The binder covers a surface of an archaeal Trm112 family protein that is built from loops and short stretches of helix. Leucine, isoleucine and proline side chains lie there among exposed backbone groups and charged residues.

The target sequence is: MKRRLMEILACPIDKHYPLDLLVFEEKEEIVEGLLVCSECDRWYPISDEIPQLLPDDLRESMEDLRWLAKWKERVPERVLTSGKPFSLK

The starting design, a helical minibinder of 86 residues, is: SKLDELEKLFLDALEKVRKGEFTEEDLDKVIEEAKNYGDLGIYLLNYFITYAFAYEKGKISSEEFVEKFEKEFKEAMKEAKKKENQ

Modelled complex:
């Protein structure tokens, strides 16, 4: 994901922007990272350079939880325990 | 109108997706142009970018890309045209 996309990316649920960005791995582009909506606390993974900005009905809990567990050392505690639509708690 | 211009931008992009002719240059064009149409442009870009990347990574077909985006696009355009007339 190119960092310039932060100028346009918004929460698909409440339309809030800008989203908060955490970068976990970056080469020429962001490879792995986290997008968080500060209004509703929904989170969206960036995985394999793709921002997964999907509405709740297109999210799959097992994939989401697996991704959170993979990055648990980097993901903020708030997202791990109270993030929407899914958390590790 | 600005609304008609935004509609044409995405209809043209969708046609290229249907034909299997949609490229990264086409995506860059859509991103740059749709930003100029305010919140509606940004809203539609968010859906379009997600499906465009999913398509490019082989996670969805071109038919799935068109189907999923077109549903949101038509609904948003219908609502926007309704508000313009009020």
């Amino acid at each position: 994901m190119k960092r310039r996309l932060m100028e346009i990316l918004a929460c698909p649920i409440d339309k809030h922007y800008p989203l908060d960005l955490l970068v976990f791995e970056e080469k020429e582009e962001i490879v792995e990272g986290l997008l968080v909506c500060s209004e509703c606390d929904r989170w969206y993974p960036i995985s394999d350079e793709i921002p997964q900005l999907l509405p709740d009905d297109l999210r799959e809990s097992m994939e989401d939880l697996r991704w959170l567990a993979k990055w648990k050392e980097r993901v903020p505690e708030r997202v791990l325990t109270s993030g929407k639509p899914f958390s590790l708690k | 109108s600005k609304l008609d211009e935004l509609e044409k931008l995405f209809l043209d992009a969708l046609e290229k997706v249907r034909k299997g002719e949609f490229t990264e240059e086409d995506l860059d064009k859509v991103i740059e142009e749709a930003k100029n149409y305010g919140d509606l442009g940004i809203y539609l870009l968010n859906y379009f970018i997600t499906y465009a990347f999913a398509y490019e990574k082989g996670k969805i077909s071109s038919e799935e890309f068109v189907e999923k985006f077109e549903k949101e696009f038509k609904e948003a355009m219908k609502e926007a045209k309704k508000k313009e007339n009020q």

All structures and binding outcomes described here are computed predictions, not measurements.

At the start, the binder's third helix makes most of the contacts. Its I42 rests on target I8, Y47 on target P55, T50 on target L54, and F53 on target L5, I50 and P51. Binder N46 hydrogen bonds to the target backbone, and binder K57 forms a salt bridge with target E49. Each variant is made from the best design so far and compared with it.

The first variant, F53->L, replaces the ring that lies against target L5, I50 and P51. Its predicted affinity holds steady, and the starting design is kept. Leucine still meets target I50 and P51 but no longer reaches L5, which suggests that the ring's extra reach brings little net benefit.

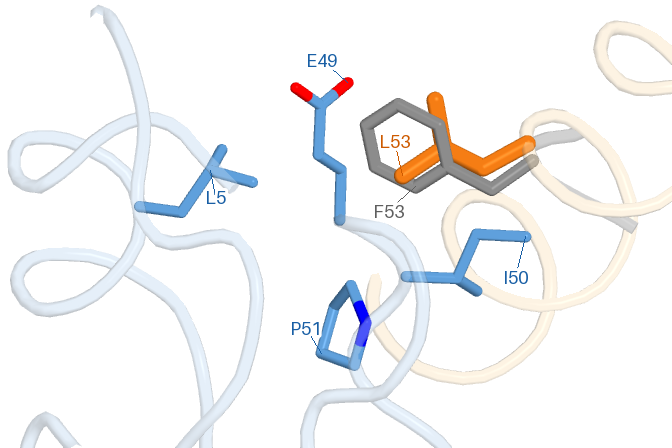
F53->L beside target L5, E49, I50 and P51, with the old side chain in gray, the new one in orange and target residues in blue. The close-ups each come from a single predicted structure, whose polar contacts are dashed; the text goes by what most predictions agree on, which may be fewer bonds.

N36->V/F73->L alters residues in the binder's second and fourth helices, neither in lasting contact with the target. The pair is expected to leave affinity intact and is not retained. Both new side chains also stay off the target, and a contact gained between binder I49 and target I8 brings no evident advantage.

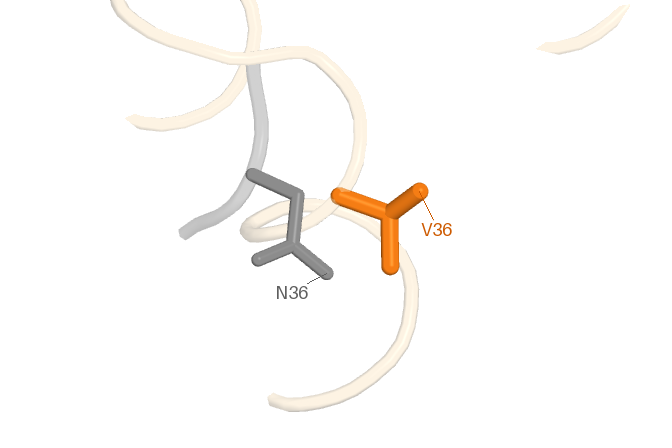
N36->V, with no target residue near enough to be drawn.

Y43->W/T50->I changes a third-helix tyrosine with no regular partner and the threonine that touches target L54. In predicted binding it matches the best design so far, which stays in place. The tryptophan finds no partner either, while the isoleucine lies on target P12. Binder E32 pairs with target R4 and binder I49 meets target I8, so contacts seem to be exchanged without net gain.

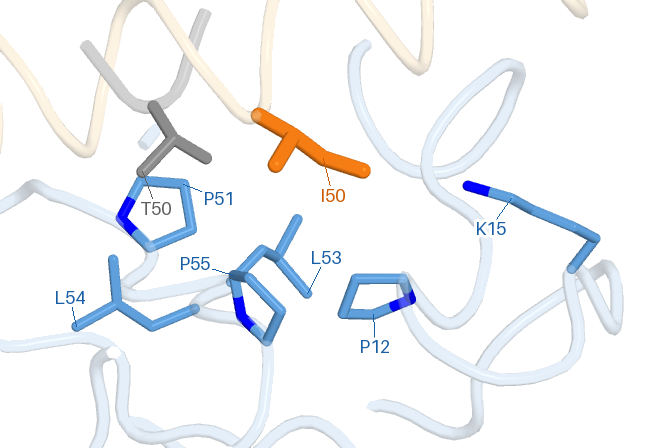
T50->I among target P12, K15, P51, L53, L54 and P55.

E33->K/Y47->I reverses a second-helix charge that has no stable target contact and replaces the tyrosine lying on target P55. For this variant the computed affinity improves, and both substitutions are carried forward. Neither new residue holds a contact with the target, although binder E56 now touches target I50. The contacts offer no clear explanation, and neither substitution can be credited alone.

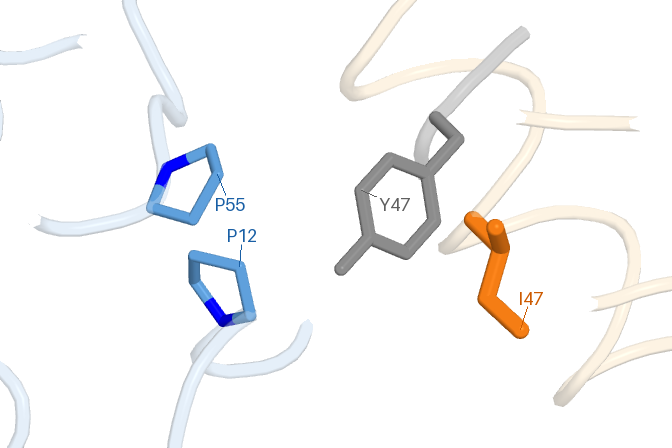
Y47->I near target P12 and P55.

N46->W replaces the third-helix asparagine that hydrogen bonds to the backbone of target I8 and A10 and lies against L9 and A10. It is expected to lower affinity sharply and is set aside. The binder can no longer be placed reliably on the target. A bulky indole probably cannot fit where a small amide approaches the backbone so closely.

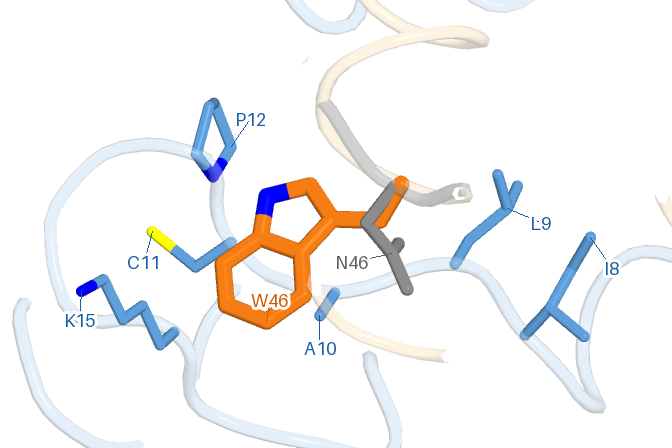
N46->W with target I8, L9, A10, C11, P12 and K15.

F53->G removes the side chain that covers target L5, I50 and P51. This variant is predicted to outperform the best design so far and takes its place. Glycine only grazes target I50, P51 and Q52, and binder Y43 and N46 lose their packing against target K15 and A10, respectively. Lost contacts do not explain a gain, but removing the side chain altogether may let the helix settle against the target loop in a way leucine does not.

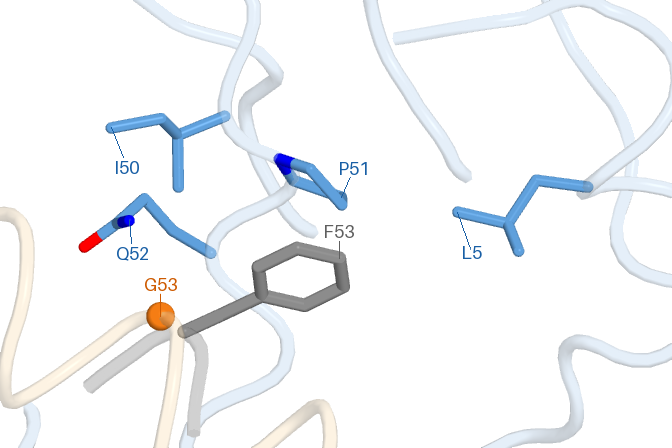
F53->G beside target L5, I50, P51 and Q52.

G53->Y/K59->I puts a ring in place of that glycine and replaces a loop lysine that touches target L54 and pairs with the binder's own E63. The modelled affinity declines steeply, and the pair is dropped. Tyrosine covers target L5, I50 and P51, while isoleucine scarcely reaches target D48 and I50. The binder shifts, its D28 losing a salt bridge to target K2 and its I42 leaving target I8. Renewed bulk, the missing lysine or both could be responsible.

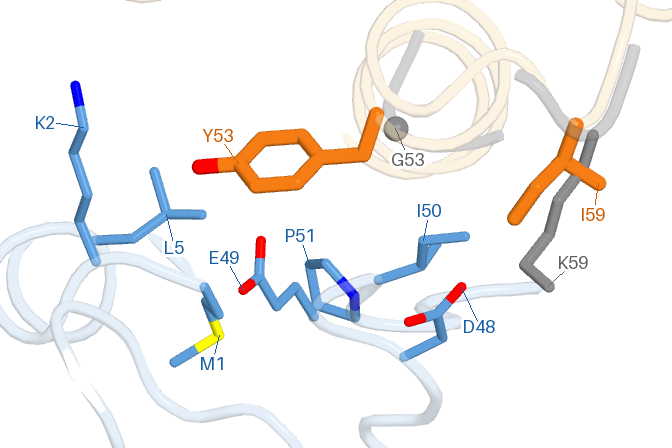
G53->Y/K59->I near target L5, D48, I50 and P51, with the old binder laid onto the new pose.

N46->S shortens the residue that bonds to the backbone of target I8 and A10 and touches L9. The change is expected to weaken binding greatly, so asparagine stays. Of those contacts, serine keeps only the bond to A10. Its reach appears insufficient in this arrangement, despite new contacts from binder Y43 to target K15 and binder K68 to target L58.

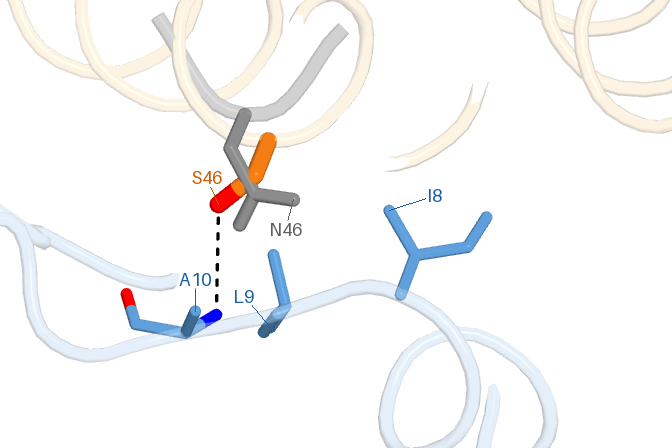
N46->S beside target I8, L9 and A10.

N46->F exchanges the same backbone-binding amide for a nonpolar ring. In predicted binding it falls far behind the best design so far. Phenylalanine spreads over target L9, A10, P12 and L53, but its side chain cannot make the hydrogen bonds, and binder I49 loses target L9. Added nonpolar contact seems a poor trade for leaving backbone polar groups without a partner.

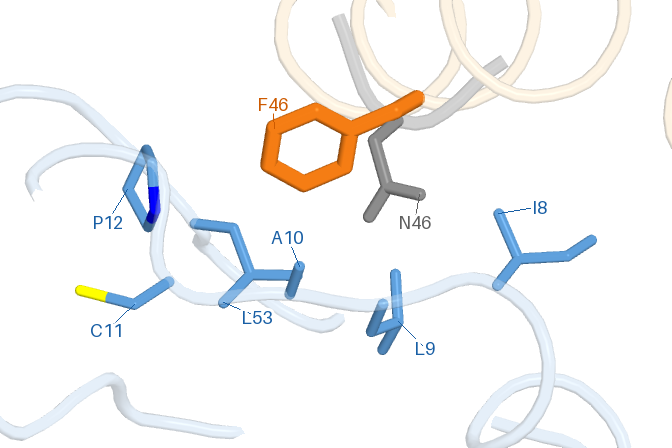
N46->F among target I8, L9, A10, C11, P12 and L53.

L45->F enlarges a third-helix leucine that rests on target I8. Here the computed affinity drops markedly, and leucine is kept. The ring reaches both target L5 and I8, but binder I49 loses target L9 and binder I60 loses target L58. Extra bulk against the target helix may disturb the fit elsewhere.

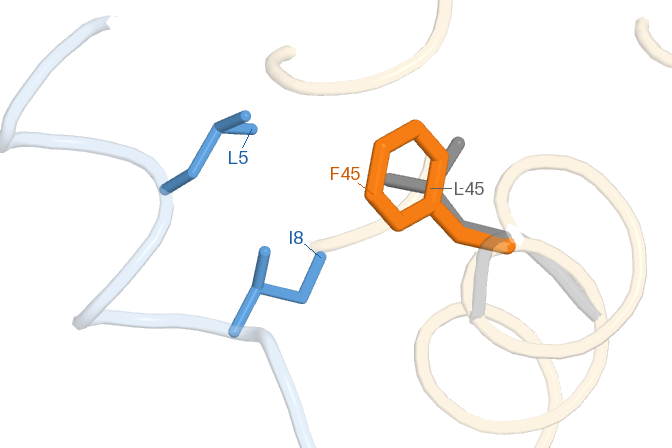
L45->F against target L5 and I8.

I49->M, one helical turn along, replaces the isoleucine touching target L9. It is expected to reduce affinity substantially and is not adopted. Methionine touches target L5 as well as L9, while binder I60 again parts from target L58. A compact, branched side chain may seat the helix better than a long, flexible one.

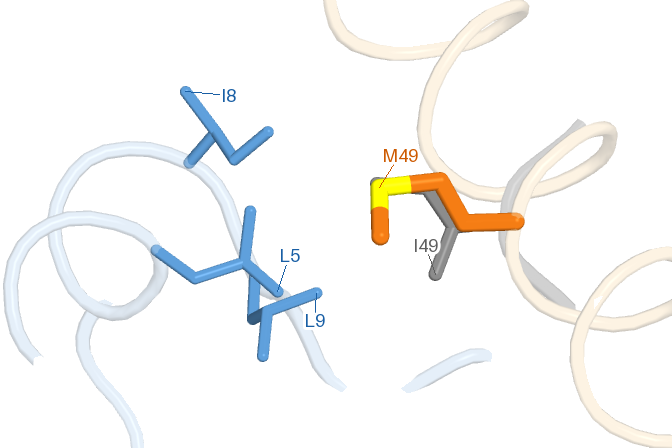
I49->M beside target L5, I8 and L9.

A54->K places a long, charged side chain where a third-helix alanine only brushes target L54 and L58. The variant is predicted to outperform the best design so far by a wide margin and is carried forward. Lysine lies along target I50 and hydrogen bonds to target Q52, plausibly because its hydrocarbon stem and polar tip suit this mixed loop.

The whole binder also shifts. Its K35, D39 and Y43 gain contacts with target I8, K15 and P12, respectively, and K35 moves away from the like charge of target R4. These changes may contribute too, although binder D28 loses its salt bridge to target K2 and binder I49 leaves target L9.

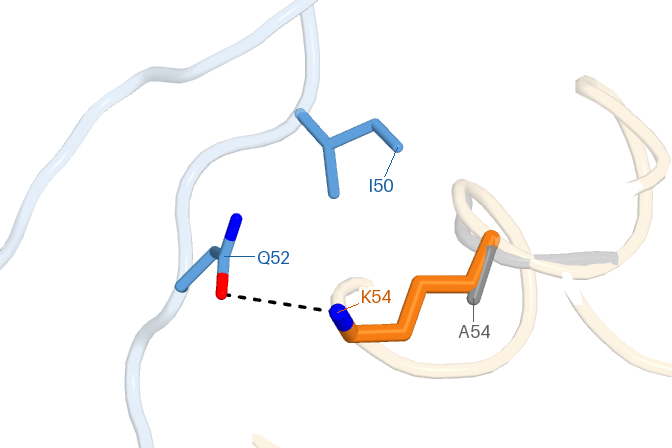
A54->K beside target I50 and Q52, with the old binder laid onto the new pose.

I42->F enlarges another third-helix residue lying on target I8. The predicted affinity declines, and isoleucine stays. The ring still meets target I8, now joined by binder I31, but binder Y43 loses target P55. As at binder position 45, bulk near this target helix seems to cost contact elsewhere.

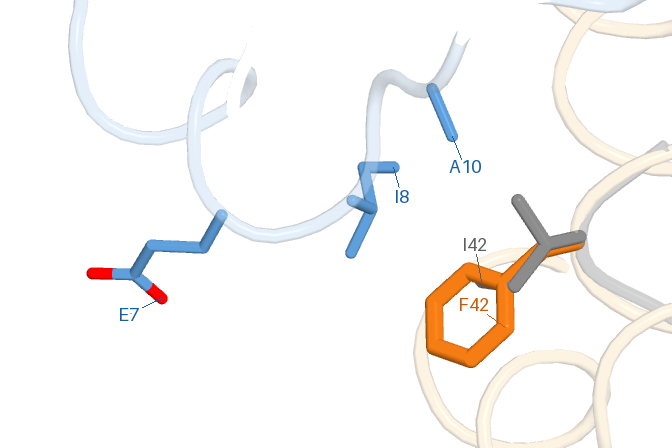
I42->F near target E7, I8 and A10.

Y43->D puts a short acid in place of the ring that now covers target P12 and P55. It is expected to lower affinity severely and is discarded. Aspartate forms a salt bridge with target K15 but leaves both prolines. Binder L45 loses target I8, and binder N46 loses its bond to I8 and its contact with L9. Aromatic rings pack well on proline, and the ion pair apparently cannot replace that support.

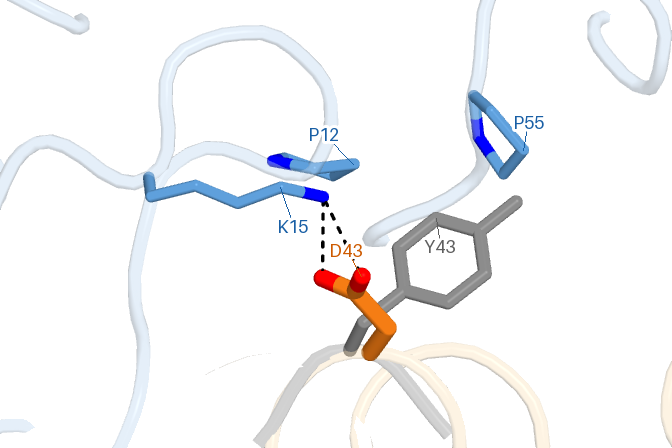
Y43->D with target P12, K15 and P55.

I42->F/M77->F combines the earlier substitution over target I8 with one at a fourth-helix methionine that has no lasting target contact. In computed binding the pair trails the best design so far by a long way. Binder F42 stays on target I8 and F77 remains off the target. Binder D39 gains a salt bridge to target K15, but N46 loses its bond to the backbone of target I8. Since I42->F alone costs less, the second ring may add harm indirectly, perhaps through the binder's own packing.

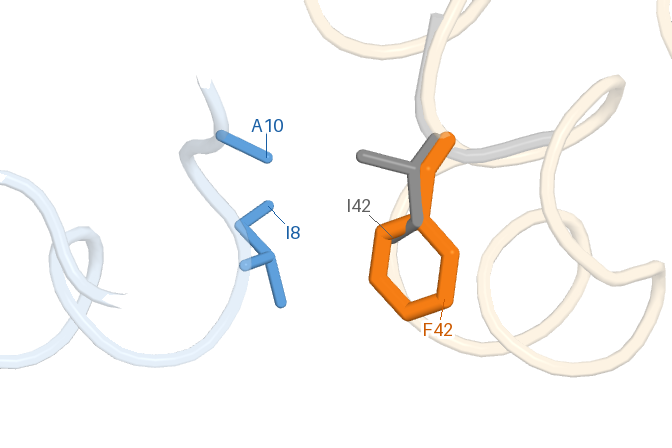
I42->F beside target I8 and A10.

N46->S/E63->K shortens the asparagine, which now touches target L9 and L53 while bonding to the backbone of I8 and A10, and reverses a fourth-helix charge with no regular target partner. The modelled affinity is about unchanged, and the pair is not kept. Serine lies against target P12 and L53 without those bonds, while binder I31 and I42 gain target I8 and K15, respectively. The contrast with the earlier serine variant could reflect the shifted interface around binder K54 or the accompanying E63->K.

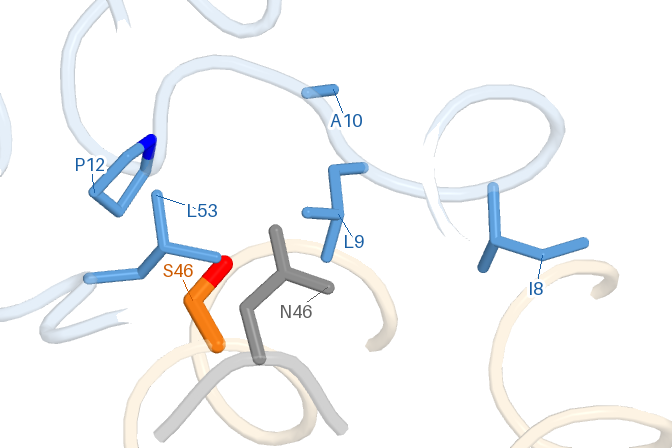
N46->S among target I8, L9, A10, P12 and L53.

K59->R changes the loop lysine that now lies against target D48 and I50 and forms a salt bridge with D48. It is expected to leave affinity much as it is, so lysine remains. Arginine keeps the salt bridge without the packing, suggesting that either positive side chain can serve.

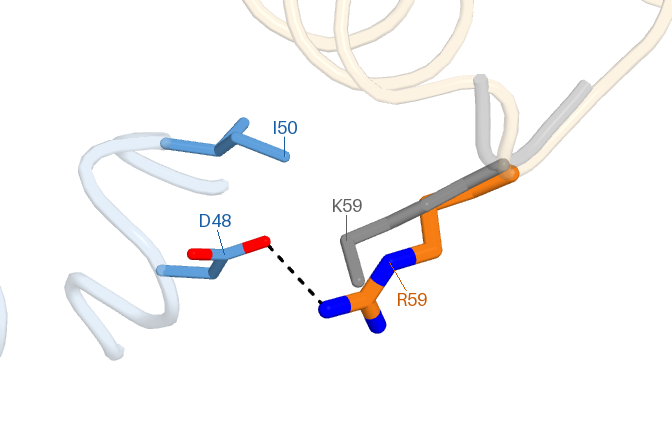
K59->R beside target D48 and I50.

L45->I/E72->M alters the leucine on target I8 and a fourth-helix glutamate that touches target L58 near the like charge of target D57. Its predicted binding is level with the best design so far, which is retained. Isoleucine only skims target I8, while methionine keeps the L58 contact without the charge. Both changes may be minor, or a loss of packing may offset relief from repulsion.

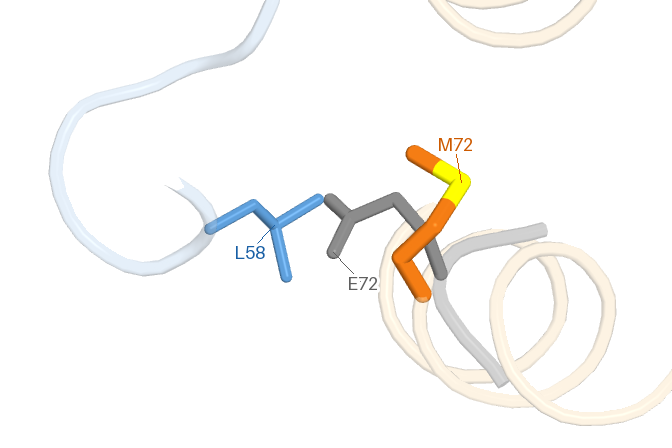
E72->M beside target L58.

Y51->F removes the hydroxyl from a third-helix tyrosine resting on target L54. For this variant the computed affinity holds steady, and tyrosine is kept. Phenylalanine touches target L54 and L58, so the hydroxyl appears dispensable.

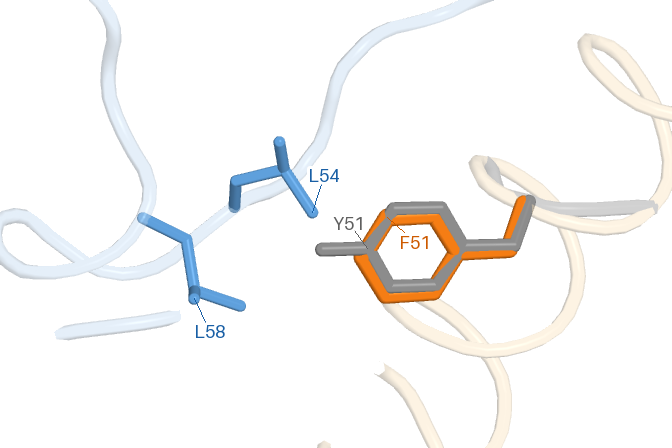
Y51->F against target L54 and L58.

The best design overall carries E33->K/Y47->I/F53->G/A54->K. Its interface is modelled with confidence, and it is predicted to bind far better than the starting design.

Its sequence is: SKLDELEKLFLDALEKVRKGEFTEEDLDKVIEKAKNYGDLGIYLLNIFITYAGKYEKGKISSEEFVEKFEKEFKEAMKEAKKKENQ

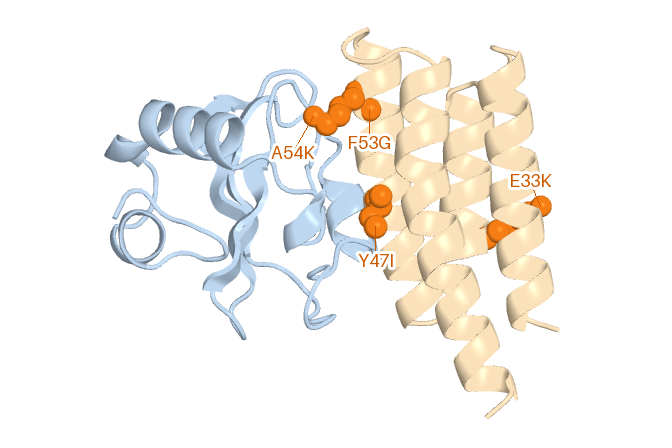
The whole final complex, with the target pale blue, the binder pale orange and side chains that differ from the start as orange spheres.

Against this target, the predictions favor a binder helix that joins nonpolar packing to hydrogen bonds with the target backbone. Binder N46 bonds to target I8 and A10, and binder T50 to target P51 and L53. Asparagine is the most dependable choice at 46: large rings are strongly disfavored, and serine is tolerated only in the later arrangement together with E63->K. Around target L5 and I8, the preference is for moderately sized aliphatic side chains, as in binder I42, L45 and I49. Over the target prolines, the favored design has an aromatic ring at binder position 43, with I47 also reaching target P55.

Along the target loop from D48 to Q52, the predictions favor glycine at binder position 53 and lysine at 54, whose stem meets target I50 while it bonds to Q52. Positive side chains at binder positions 57 and 59 pair with target E49 and D48, and either tyrosine or phenylalanine at 51 covers target L54. The changes to avoid in the binder are rings at 42, 45 or 46, methionine at 49, aspartate at 43, and tyrosine at 53 combined with isoleucine at 59. Several of these add local contacts yet lower predicted affinity, so each new contact has to be weighed against what the rest of the interface gives up.